# Nanobody design against a Bacillus DUF2508 domain-containing protein

Target, the DUF2508 domain-containing protein from Bacillus: MKKNLATLLEERKRSQSQLDKNEVILIKDAIEEFSHREEFEPAFYLQRFLSYHELSSRWGWLLVEKFLAYVRREEKKLSAFR

Starting nanobody (VHH), numbered sequentially along the chain: EVQLVESGGGVVQPGGSLRLSCAASGFTFSIVSMYWYRQAAGIERELIASISSRGRINYVDSVKGRFTISRDNSENTMYLQMNSLRAEDTGLYYCAALIVRYGRRPGLSIFLYWGQGTLVTVSS

Structure prediction before any mutation:
């Protein structure tokens, strides 16, 4: 993929556009991979995002924002200790 | 190092069959979702089949019933069985893996990693 998943979600939130079928598949697969790693916080945000997105609810974009904040927190941790 | 190596491409007549393989290394294969993409000349790379870490499978409509994706976690290998091939199936076939990586920019990322591709030509 030319962009990572966080970048994709940020772009979709900015444009308020629907994810296509292939993008939904990637999100579902990412949820599964986070769950395998017992990283339940990002998995929860993405699961709730998909639920709201299916219903065309604006609440879905709030969940994207929470997911992106999680990613930024993880980036800050790695930079601070490495 | 993540490595994905496709094999099994070749020239085949319409109606024929091919089996593609993707040998994977550098990550824990059993917990990673895997994909086949194809790219025909002048067209963007398109997802054609996926198999998640827990075995959830998806196909695009144009290959349903003709292509079968599978994985063998003990061999770190994914397969694509292609039957009833058509001229429009001609293209470069890539395997891909969805991998969570920890790094500095960004600190946590989820990337699709790509192989180099194997060429499938369907012609009479």
């Amino acid at each position: 993929m030319k962009k990572n998943l966080a970048t994709l979600l940020e772009e979709r939130k900015r444009s308020q556009s629907q994810l296509d079928k292939n993008e939904v598949i990637l999100i579902k697969d990412a949820i599964e991979e986070f769950s395998h790693r017992e990283e339940f916080e990002p998995a929860f945000y993405l699961q709730r995002f998909l639920s709201y997105h299916e219903l065309s609810s604006r609440w879905g974009w709030l969940l994207v924002e929470k997911f992106l904040a999680y990613v930024r927190r993880e980036e800050k941790k790695l930079s601070a200790f490495r | 190092e993540v490595q994905l190596v496709e094999s099994g491409g070749g020239v085949v007549q319409p109606g024929g069959s091919l089996r593609l393989s993707c040998a994977a290394s550098g990550f824990t294969f059993s917990i990673v979702s895997m994909y086949w993409y194809r790219q025909a000349a002048g067209i963007e790379r398109e997802l054609i089949a996926s198999i998640s870490s827990r075995g959830r499978i998806n196909y695009v409509d144009s290959v349903k019933g003709r292509f079968t994706i599978s994985r063998d976690n003990s061999e770190n290998t994914m397969y694509l069985q292609m039957n009833s091939l058509r001229a429009e199936d001609t293209g470069l076939y890539y395997c891909a893996a969805l991998i969570v990586r920890y790094g500095r920019r960004p600190g946590l990322s989820i990337f699709l990693y790509w192989g180099q591709g194997t060429l499938v030509t369907v012609s009479s």

All structures and outcomes here were computed rather than measured, with each effect judged by comparing predicted interfaces.

## The CDR loops along the target's acidic helix

The first mutant was Ser33→Val + Ile99→Val. In the binder's CDR1, Ser33 rested against target Asp29 and made a backbone hydrogen bond with target Glu33, which Ile99 in CDR3 only grazed. The modelled interaction became weaker, and the starting nanobody remained the working design. The mutant could not be placed reliably on the target, so its contacts were unknown. A branched, nonpolar valine may have fitted poorly beside Asp29, although the two substitutions were not tested separately.

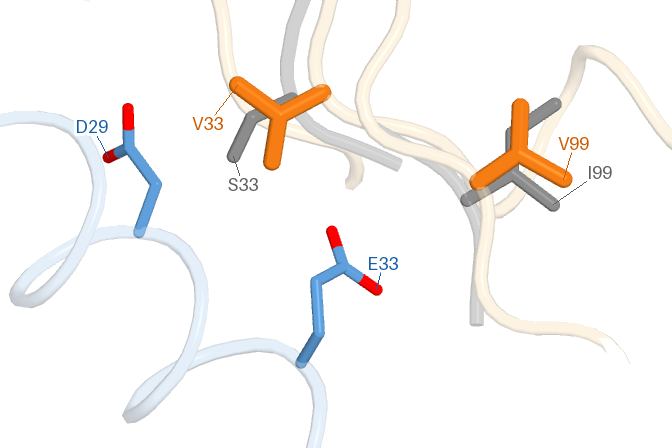
Ser33→Val + Ile99→Val near target Asp29 and Glu33, with old side chains in gray, new ones in orange and target residues in blue. Throughout, dashed lines are the polar contacts of just the one model drawn; the discussion ignores those that don't recur across predictions.

Ile31→Val + Ser52→Thr + Tyr59→Phe combined three conservative substitutions. Binder Ile31 lay against target His36, while in CDR2 Ser52 hydrogen-bonded to target Glu32 and Tyr59 brushed target Lys21. Together they weakened the predicted interaction. No dependable binding geometry emerged. Threonine keeps a hydroxyl, but its extra methyl group could have disturbed the approach to Glu32, and valine offered His36 less surface than isoleucine had.

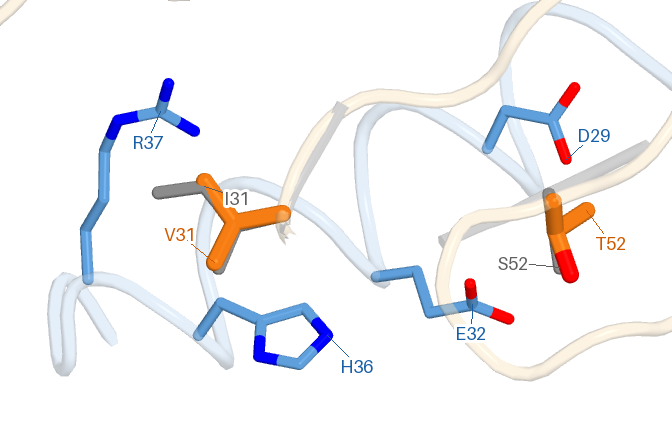
Ile31→Val and Ser52→Thr, overlaid on the earlier design's pose, with target Asp29, Glu32, His36 and Arg37.

Tyr35→Asn + Leu98→Lys altered two binder residues that met at target Asp29. Tyr35 hydrogen-bonded to it and also covered target Leu26, while Leu98 lay across target Asp29, Ala30 and Glu33. Predicted binding was weaker than for the working design, and the mutant's position was uncertain. Asparagine was probably too short to replace the tyrosine. Lysine complements an acidic surface in charge, but partly burying that charge may have cost more than it returned.

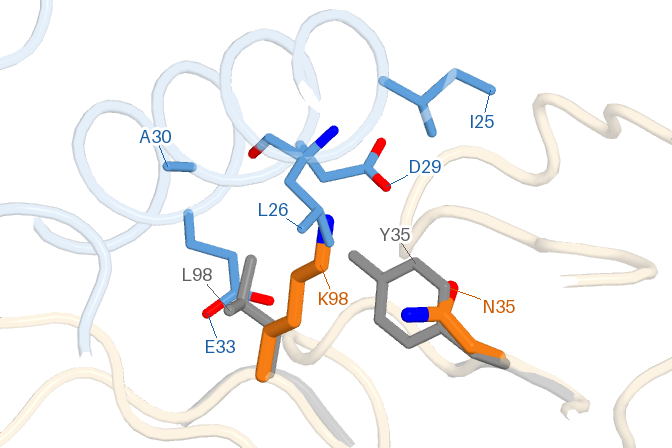
Tyr35→Asn + Leu98→Lys, superimposed on the earlier design's pose, with target Leu26, Asp29, Ala30 and Glu33.

Next came Arg54→Gln + Gly107→Arg + Leu112→Val. Binder Arg54 leaned on target Glu32 and shared a backbone hydrogen bond with it. In CDR3, Gly107 skimmed target Glu74, Glu75 and Leu78, and Leu112 touched target Leu26. The modelled interaction lost strength. With no trustworthy structure to inspect, the candidate causes were the loss of a positive charge near Glu32, reduced backbone freedom at position 107 and a shorter reach toward Leu26.

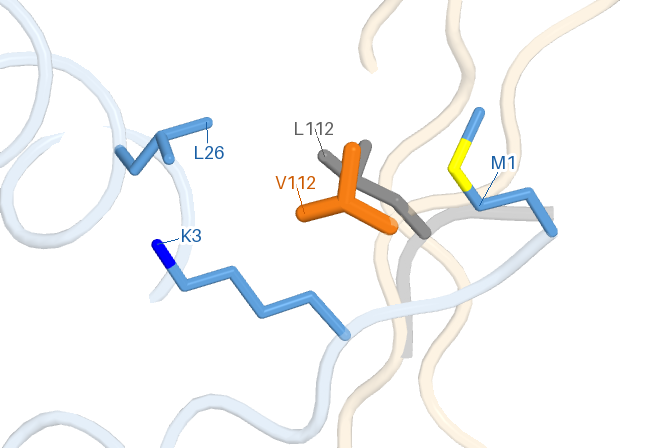
Leu112→Val with target Met1, Lys3 and Leu26.

## Around target Asp29, Arg37 and Glu39

Ser33→Ala + Tyr102→Phe removed two hydroxyls from the binder. Ser33 sat on target Asp29 with its backbone hydrogen bond to Glu33, and Tyr102 in CDR3 hydrogen-bonded to target Glu39. The modelled interaction grew stronger, and this mutant became the working design.

Ala33 still touched Asp29, and Phe102 lay against target Glu39 and Glu74, but neither kept the earlier hydrogen bond. Elsewhere, binder Val100 gained a backbone hydrogen bond with target Glu33, and binder Ile31 reached target Arg37. Binder Leu98 exchanged its contact with Glu33 for one with target Leu26, which binder Leu112 released. A small alanine may have let the loops settle against the helix in a way that valine had not, though the gain belonged to the pair.

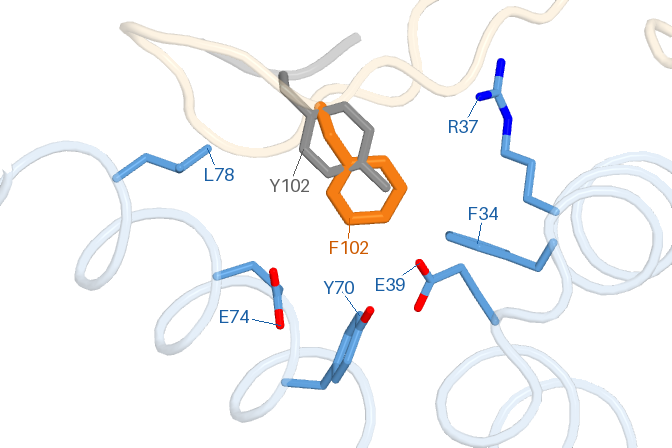
Tyr102→Phe among target Phe34, Arg37, Glu39, Tyr70, Glu74 and Leu78.

Arg54→Ser + Val100→Phe was built on that design. Binder Arg54 still engaged target Glu32, and binder Val100 nestled among target Glu33, Phe34 and Arg37, with backbone hydrogen bonds to Glu33 and Arg37. Predicted binding fell sharply, and the complex had no well-defined arrangement. Serine, like glutamine before it, removed a positive charge beside an acidic residue, which may have mattered. This mutant alone could not show whether the larger ring at position 100 played any part.

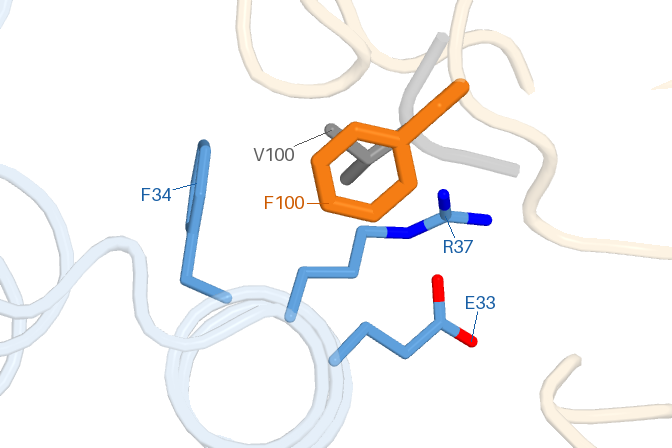
Val100→Phe beside target Glu33, Phe34 and Arg37.

## CDR2 and target Glu32

In Ser53→His + Arg56→Tyr, both substitutions fell in CDR2. Ser53 hydrogen-bonded to target Glu32 and His36, while Arg56 ran alongside target Lys28 and formed salt bridges with target Asp29 and Glu32. The result was a much weaker modelled interaction. New contacts could not be assigned, but a neutral tyrosine cannot form those salt bridges, and histidine may have been too large for the serine's place.

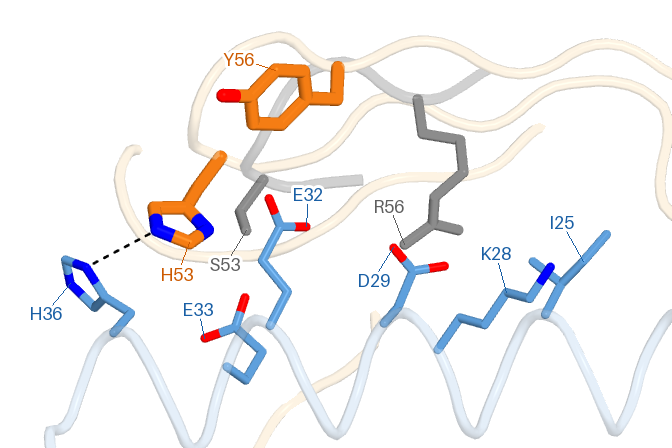
Ser53→His + Arg56→Tyr facing target Lys28, Asp29, Glu32 and His36.

Arg56→Ser + Gly103→Thr replaced the same bridging arginine, along with a CDR3 glycine that made only glancing contact with target Leu78. The predicted interaction weakened greatly, leaving no credible docked structure. Serine has neither the length nor the charge to span Asp29 and Glu32. Loss of the salt bridges was the simplest explanation shared with the preceding mutant, although threonine could also have restricted the CDR3 backbone.

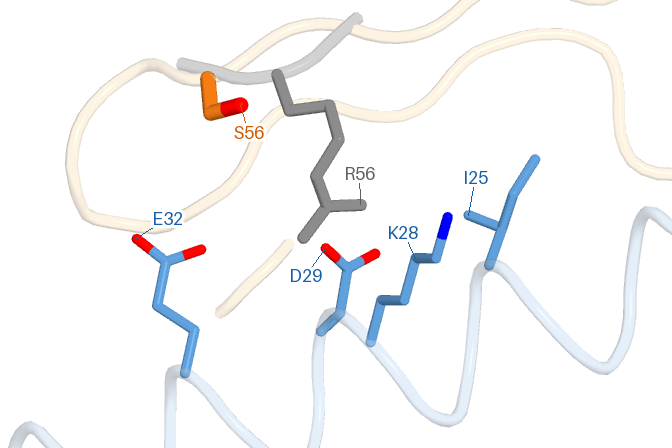
Arg56→Ser with target Ile25, Lys28, Asp29 and Glu32.

Tyr35→Trp + Ser52→Arg enlarged two binder side chains. Tyr35 touched target Leu26 and hydrogen-bonded to target Asp29, and Ser52 hydrogen-bonded to target Glu32. This mutant was predicted to bind far more weakly, and its orientation was unresolved. Both original residues seemed to depend on a well-placed hydroxyl. Tryptophan and arginine can also donate hydrogen bonds, but their bulk probably crowded the helix.

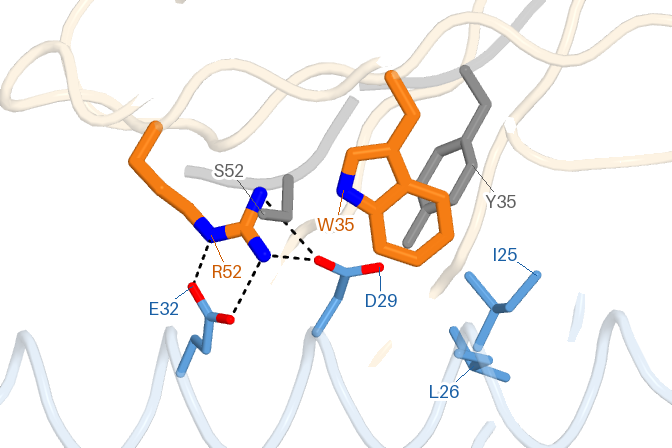
Tyr35→Trp + Ser52→Arg near target Ile25, Leu26, Asp29 and Glu32.

## CDR3 and the surface around target Phe34

Val100→Phe + Phe102→Tyr + Pro106→Val changed only CDR3. Val100 contacted target Glu33, Phe34 and Arg37, Phe102 rested on target Glu39 and Glu74, and Pro106 just reached target Glu75. The substitutions strengthened the modelled interaction, and all three passed into the working design.

Phe100 spread over target Ala30 as well as Glu33, Phe34 and Arg37, without the valine's backbone hydrogen bonds. Tyr102 recovered its hydrogen bond to Glu39 and lay against Arg37, while Val106 only skimmed target Val71 and Glu75. Binder Arg56 added a hydrogen bond to the backbone of target Lys28. Binder Leu112 and Trp114 picked up target Leu26 and Lys2, respectively, and binder Leu108 lost target Tyr70. Broader packing, the restored hydroxyl or a freer loop could each have helped. Since phenylalanine was accommodated here, Arg54→Ser became the likelier cause of the earlier loss with Val100→Phe, although the surrounding loop differed.

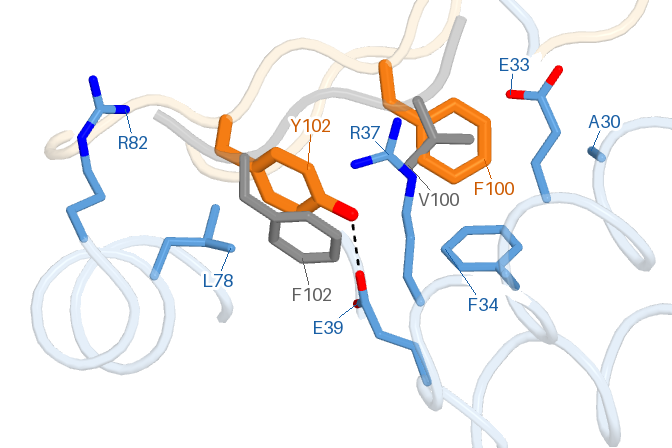
Val100→Phe and Phe102→Tyr with target Ala30, Glu33, Phe34, Arg37 and Glu39.

The same loop carried Tyr102→Ile + Phe111→Tyr + Tyr113→Pro. Binder Tyr102 held target Arg37 and Glu39, binder Phe111 touched target Asn4, and binder Tyr113 had no consistent partner on the target. A large drop in predicted binding followed, with no reliable view of the contacts. Isoleucine lacked the aromatic ring common to both earlier residues at position 102. Proline might also have distorted the base of CDR3, which it could do without touching the target.

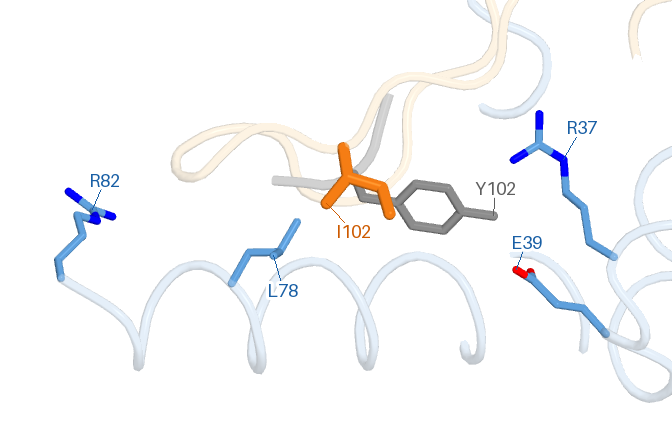
Tyr102→Ile with target Arg37, Glu39, Leu78 and Arg82.

Leu98→Val + Gly103→Arg shortened one CDR3 residue and lengthened another. Leu98 covered target Asp29, Ala30 and Glu33, whereas Gly103 was at the edge of contact with target Leu78. The modelled interaction came out far weaker, and the binder found no convincing position. Valine may have left a gap over the helix. Alternatively, the loop may have needed glycine's flexibility, as both mutants that replaced Gly103 fared badly.

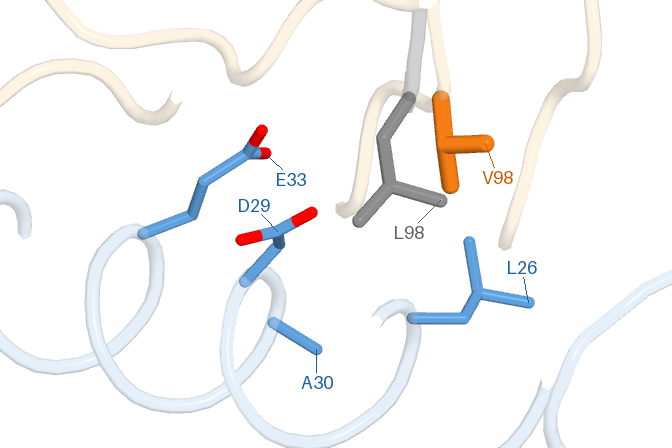
Leu98→Val, laid onto the earlier design's pose, with target Leu26, Asp29, Ala30 and Glu33.

## The helix face from target Lys28 to Arg37

Arg56→Lys + Tyr59→Gly + Arg104→Leu involved one central and two peripheral binder residues. Arg56 bridged target Asp29 and Glu32 and hydrogen-bonded to the backbone of target Lys28. Tyr59 made no persistent contact, and Arg104 lightly brushed target Glu75, Lys76 and Ser79. Computed binding weakened severely, and no clear complex was obtained. Lysine kept the charge but may not have matched arginine's ability to engage several acceptors at once. Glycine at position 59 could also have loosened the strand supporting CDR2.

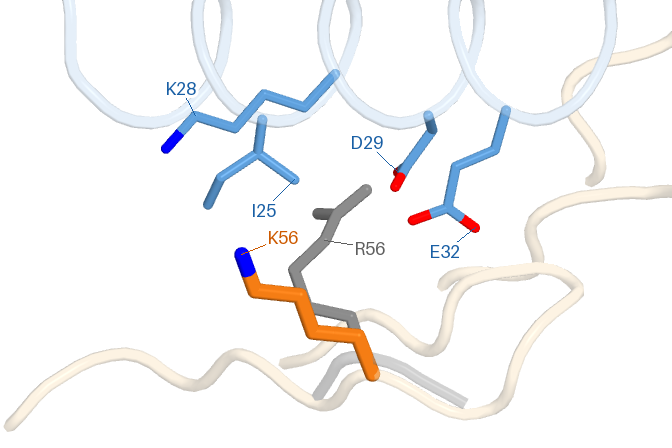
Arg56→Lys, overlaid on the earlier design's pose, with target Ile25, Lys28, Asp29 and Glu32.

Ile31→Tyr + Ser52→Arg followed. Binder Ile31 lay against target His36 and Arg37, and binder Ser52 retained its hydrogen bond to target Glu32. The pair made the modelled interaction much weaker, with a placement too uncertain to interpret. Arginine at position 52 had now appeared in two large losses, suggesting that fit there mattered more than an opposite charge for Glu32. The tyrosine's share remained unknown.

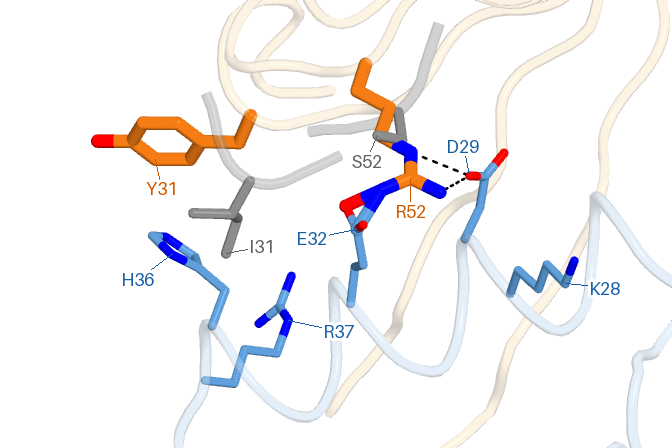
Ile31→Tyr + Ser52→Arg alongside target Lys28, Asp29, Glu32, His36 and Arg37.

Ile99→Leu + Phe100→Val altered neighbouring CDR3 residues. Ile99 had no stable target contact, while Phe100 covered target Ala30, Glu33, Phe34 and Arg37. Predicted binding was essentially unchanged, so the working design kept Ile99 and Phe100. In the mutant, Leu99 grazed Glu33, and Val100 gave up Ala30 but regained backbone hydrogen bonds with Glu33 and Arg37. Binder Tyr102 lost its packing against target Arg37 and Glu39, while binder Ser53, Leu108 and Phe111 added contacts with target Glu32, Tyr70 and Lys3, respectively. These exchanges apparently balanced, suggesting that either valine or phenylalanine could serve at position 100.

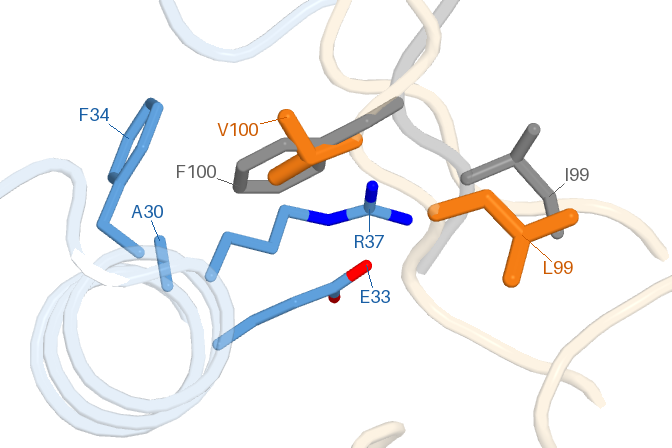
Ile99→Leu + Phe100→Val with target Ala30, Glu33, Phe34 and Arg37.

Arg54→Lys + Phe111→Gln paired a CDR2 substitution with one in CDR3. Arg54 rested on target Glu32 and made a backbone hydrogen bond with it, and Phe111 lay against target Asn4. This gave a stronger modelled interaction, and the working design took on both substitutions. Lys54 and Gln111 made the same contacts as their predecessors, so the contacts did not explain the gain. Lysine did preserve the positive charge that glutamine and serine had removed at position 54, and a polar amide may have suited Asn4.

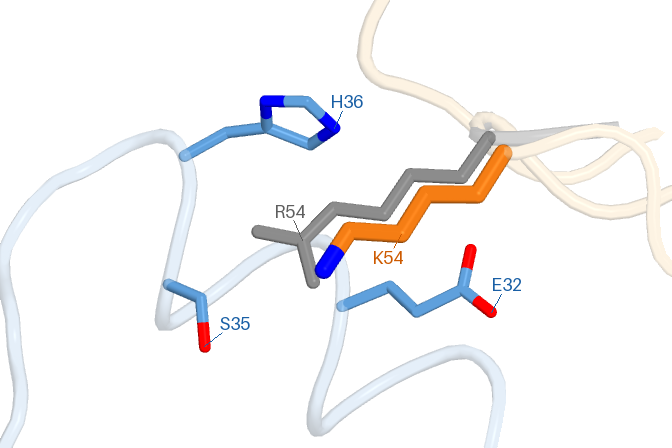
Arg54→Lys next to target Glu32, Ser35 and His36.

Ile31→Met + Val32→Ala changed adjacent residues in CDR1. Ile31 touched target His36 and Arg37, and Val32 had marginal contact with target Glu33. The predicted interaction weakened, and neither substitution was kept. Met31 and Ala32 retained those partners and binder Leu98 gained target Leu26, but binder Ser53 lost its hydrogen bonds to target Glu32 and His36. Repacking CDR1 may therefore have disturbed the neighbouring CDR2.

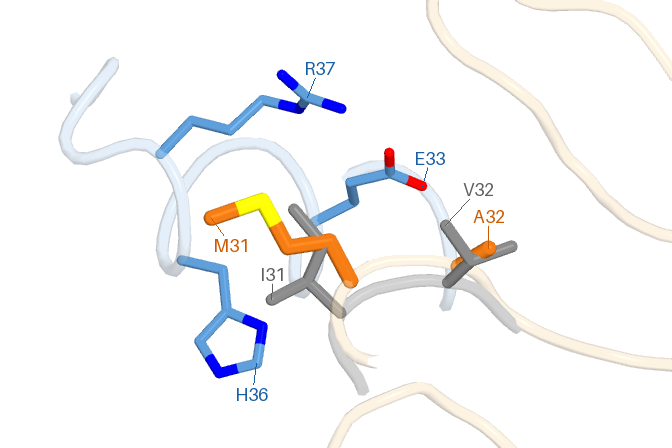
Ile31→Met + Val32→Ala with target Glu33, His36 and Arg37.

## The whole interface

The best design overall differed from the start by Ser33→Ala + Arg54→Lys + Val100→Phe + Pro106→Val + Phe111→Gln, with position 102 back at tyrosine. Its modelled interaction was far stronger than that of the starting nanobody, and its interface was predicted with confidence.

Its sequence: EVQLVESGGGVVQPGGSLRLSCAASGFTFSIVAMYWYRQAAGIERELIASISSKGRINYVDSVKGRFTISRDNSENTMYLQMNSLRAEDTGLYYCAALIFRYGRRVGLSIQLYWGQGTLVTVSS

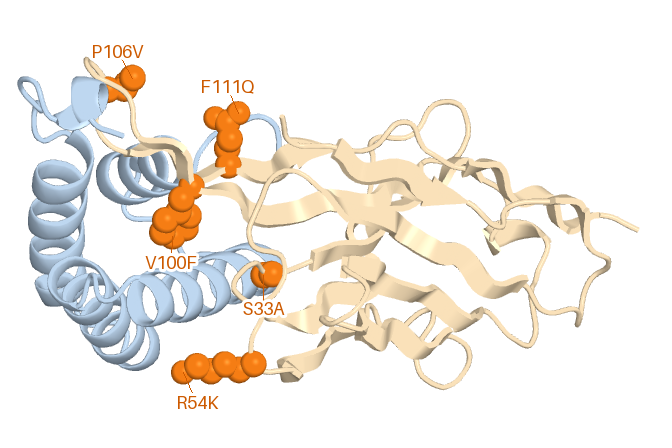
The whole final complex, with the target in pale blue, the binder in pale orange and side chains that differ from the start as orange spheres.

The predictions favored a binder that met target Asp29 and Glu32 with well-placed hydrogen-bond donors: the hydroxyls of Tyr35, Ser52 and Ser53, and an arginine at position 56 bridging both acids. Beside these, they favored a small residue at binder position 33, a positive one at 54, and Ile31 against target His36 and Arg37.

In CDR3, the preferred pattern was Leu98 over target Asp29 and Ala30, valine or phenylalanine at 100 against target Phe34, and an aromatic ring at 102 beside target Glu39. Binder Leu108 and Ile110 also contacted Phe34 and formed backbone hydrogen bonds with target Val71 and Leu5, respectively, but were never varied.

The predictions argued against enlarging binder Ser52 or Ser53, replacing Tyr35, Arg56, Leu98 or the CDR3 glycines, and removing the charge at position 54. Because every mutant combined substitutions, these preferences for single positions remained inferences.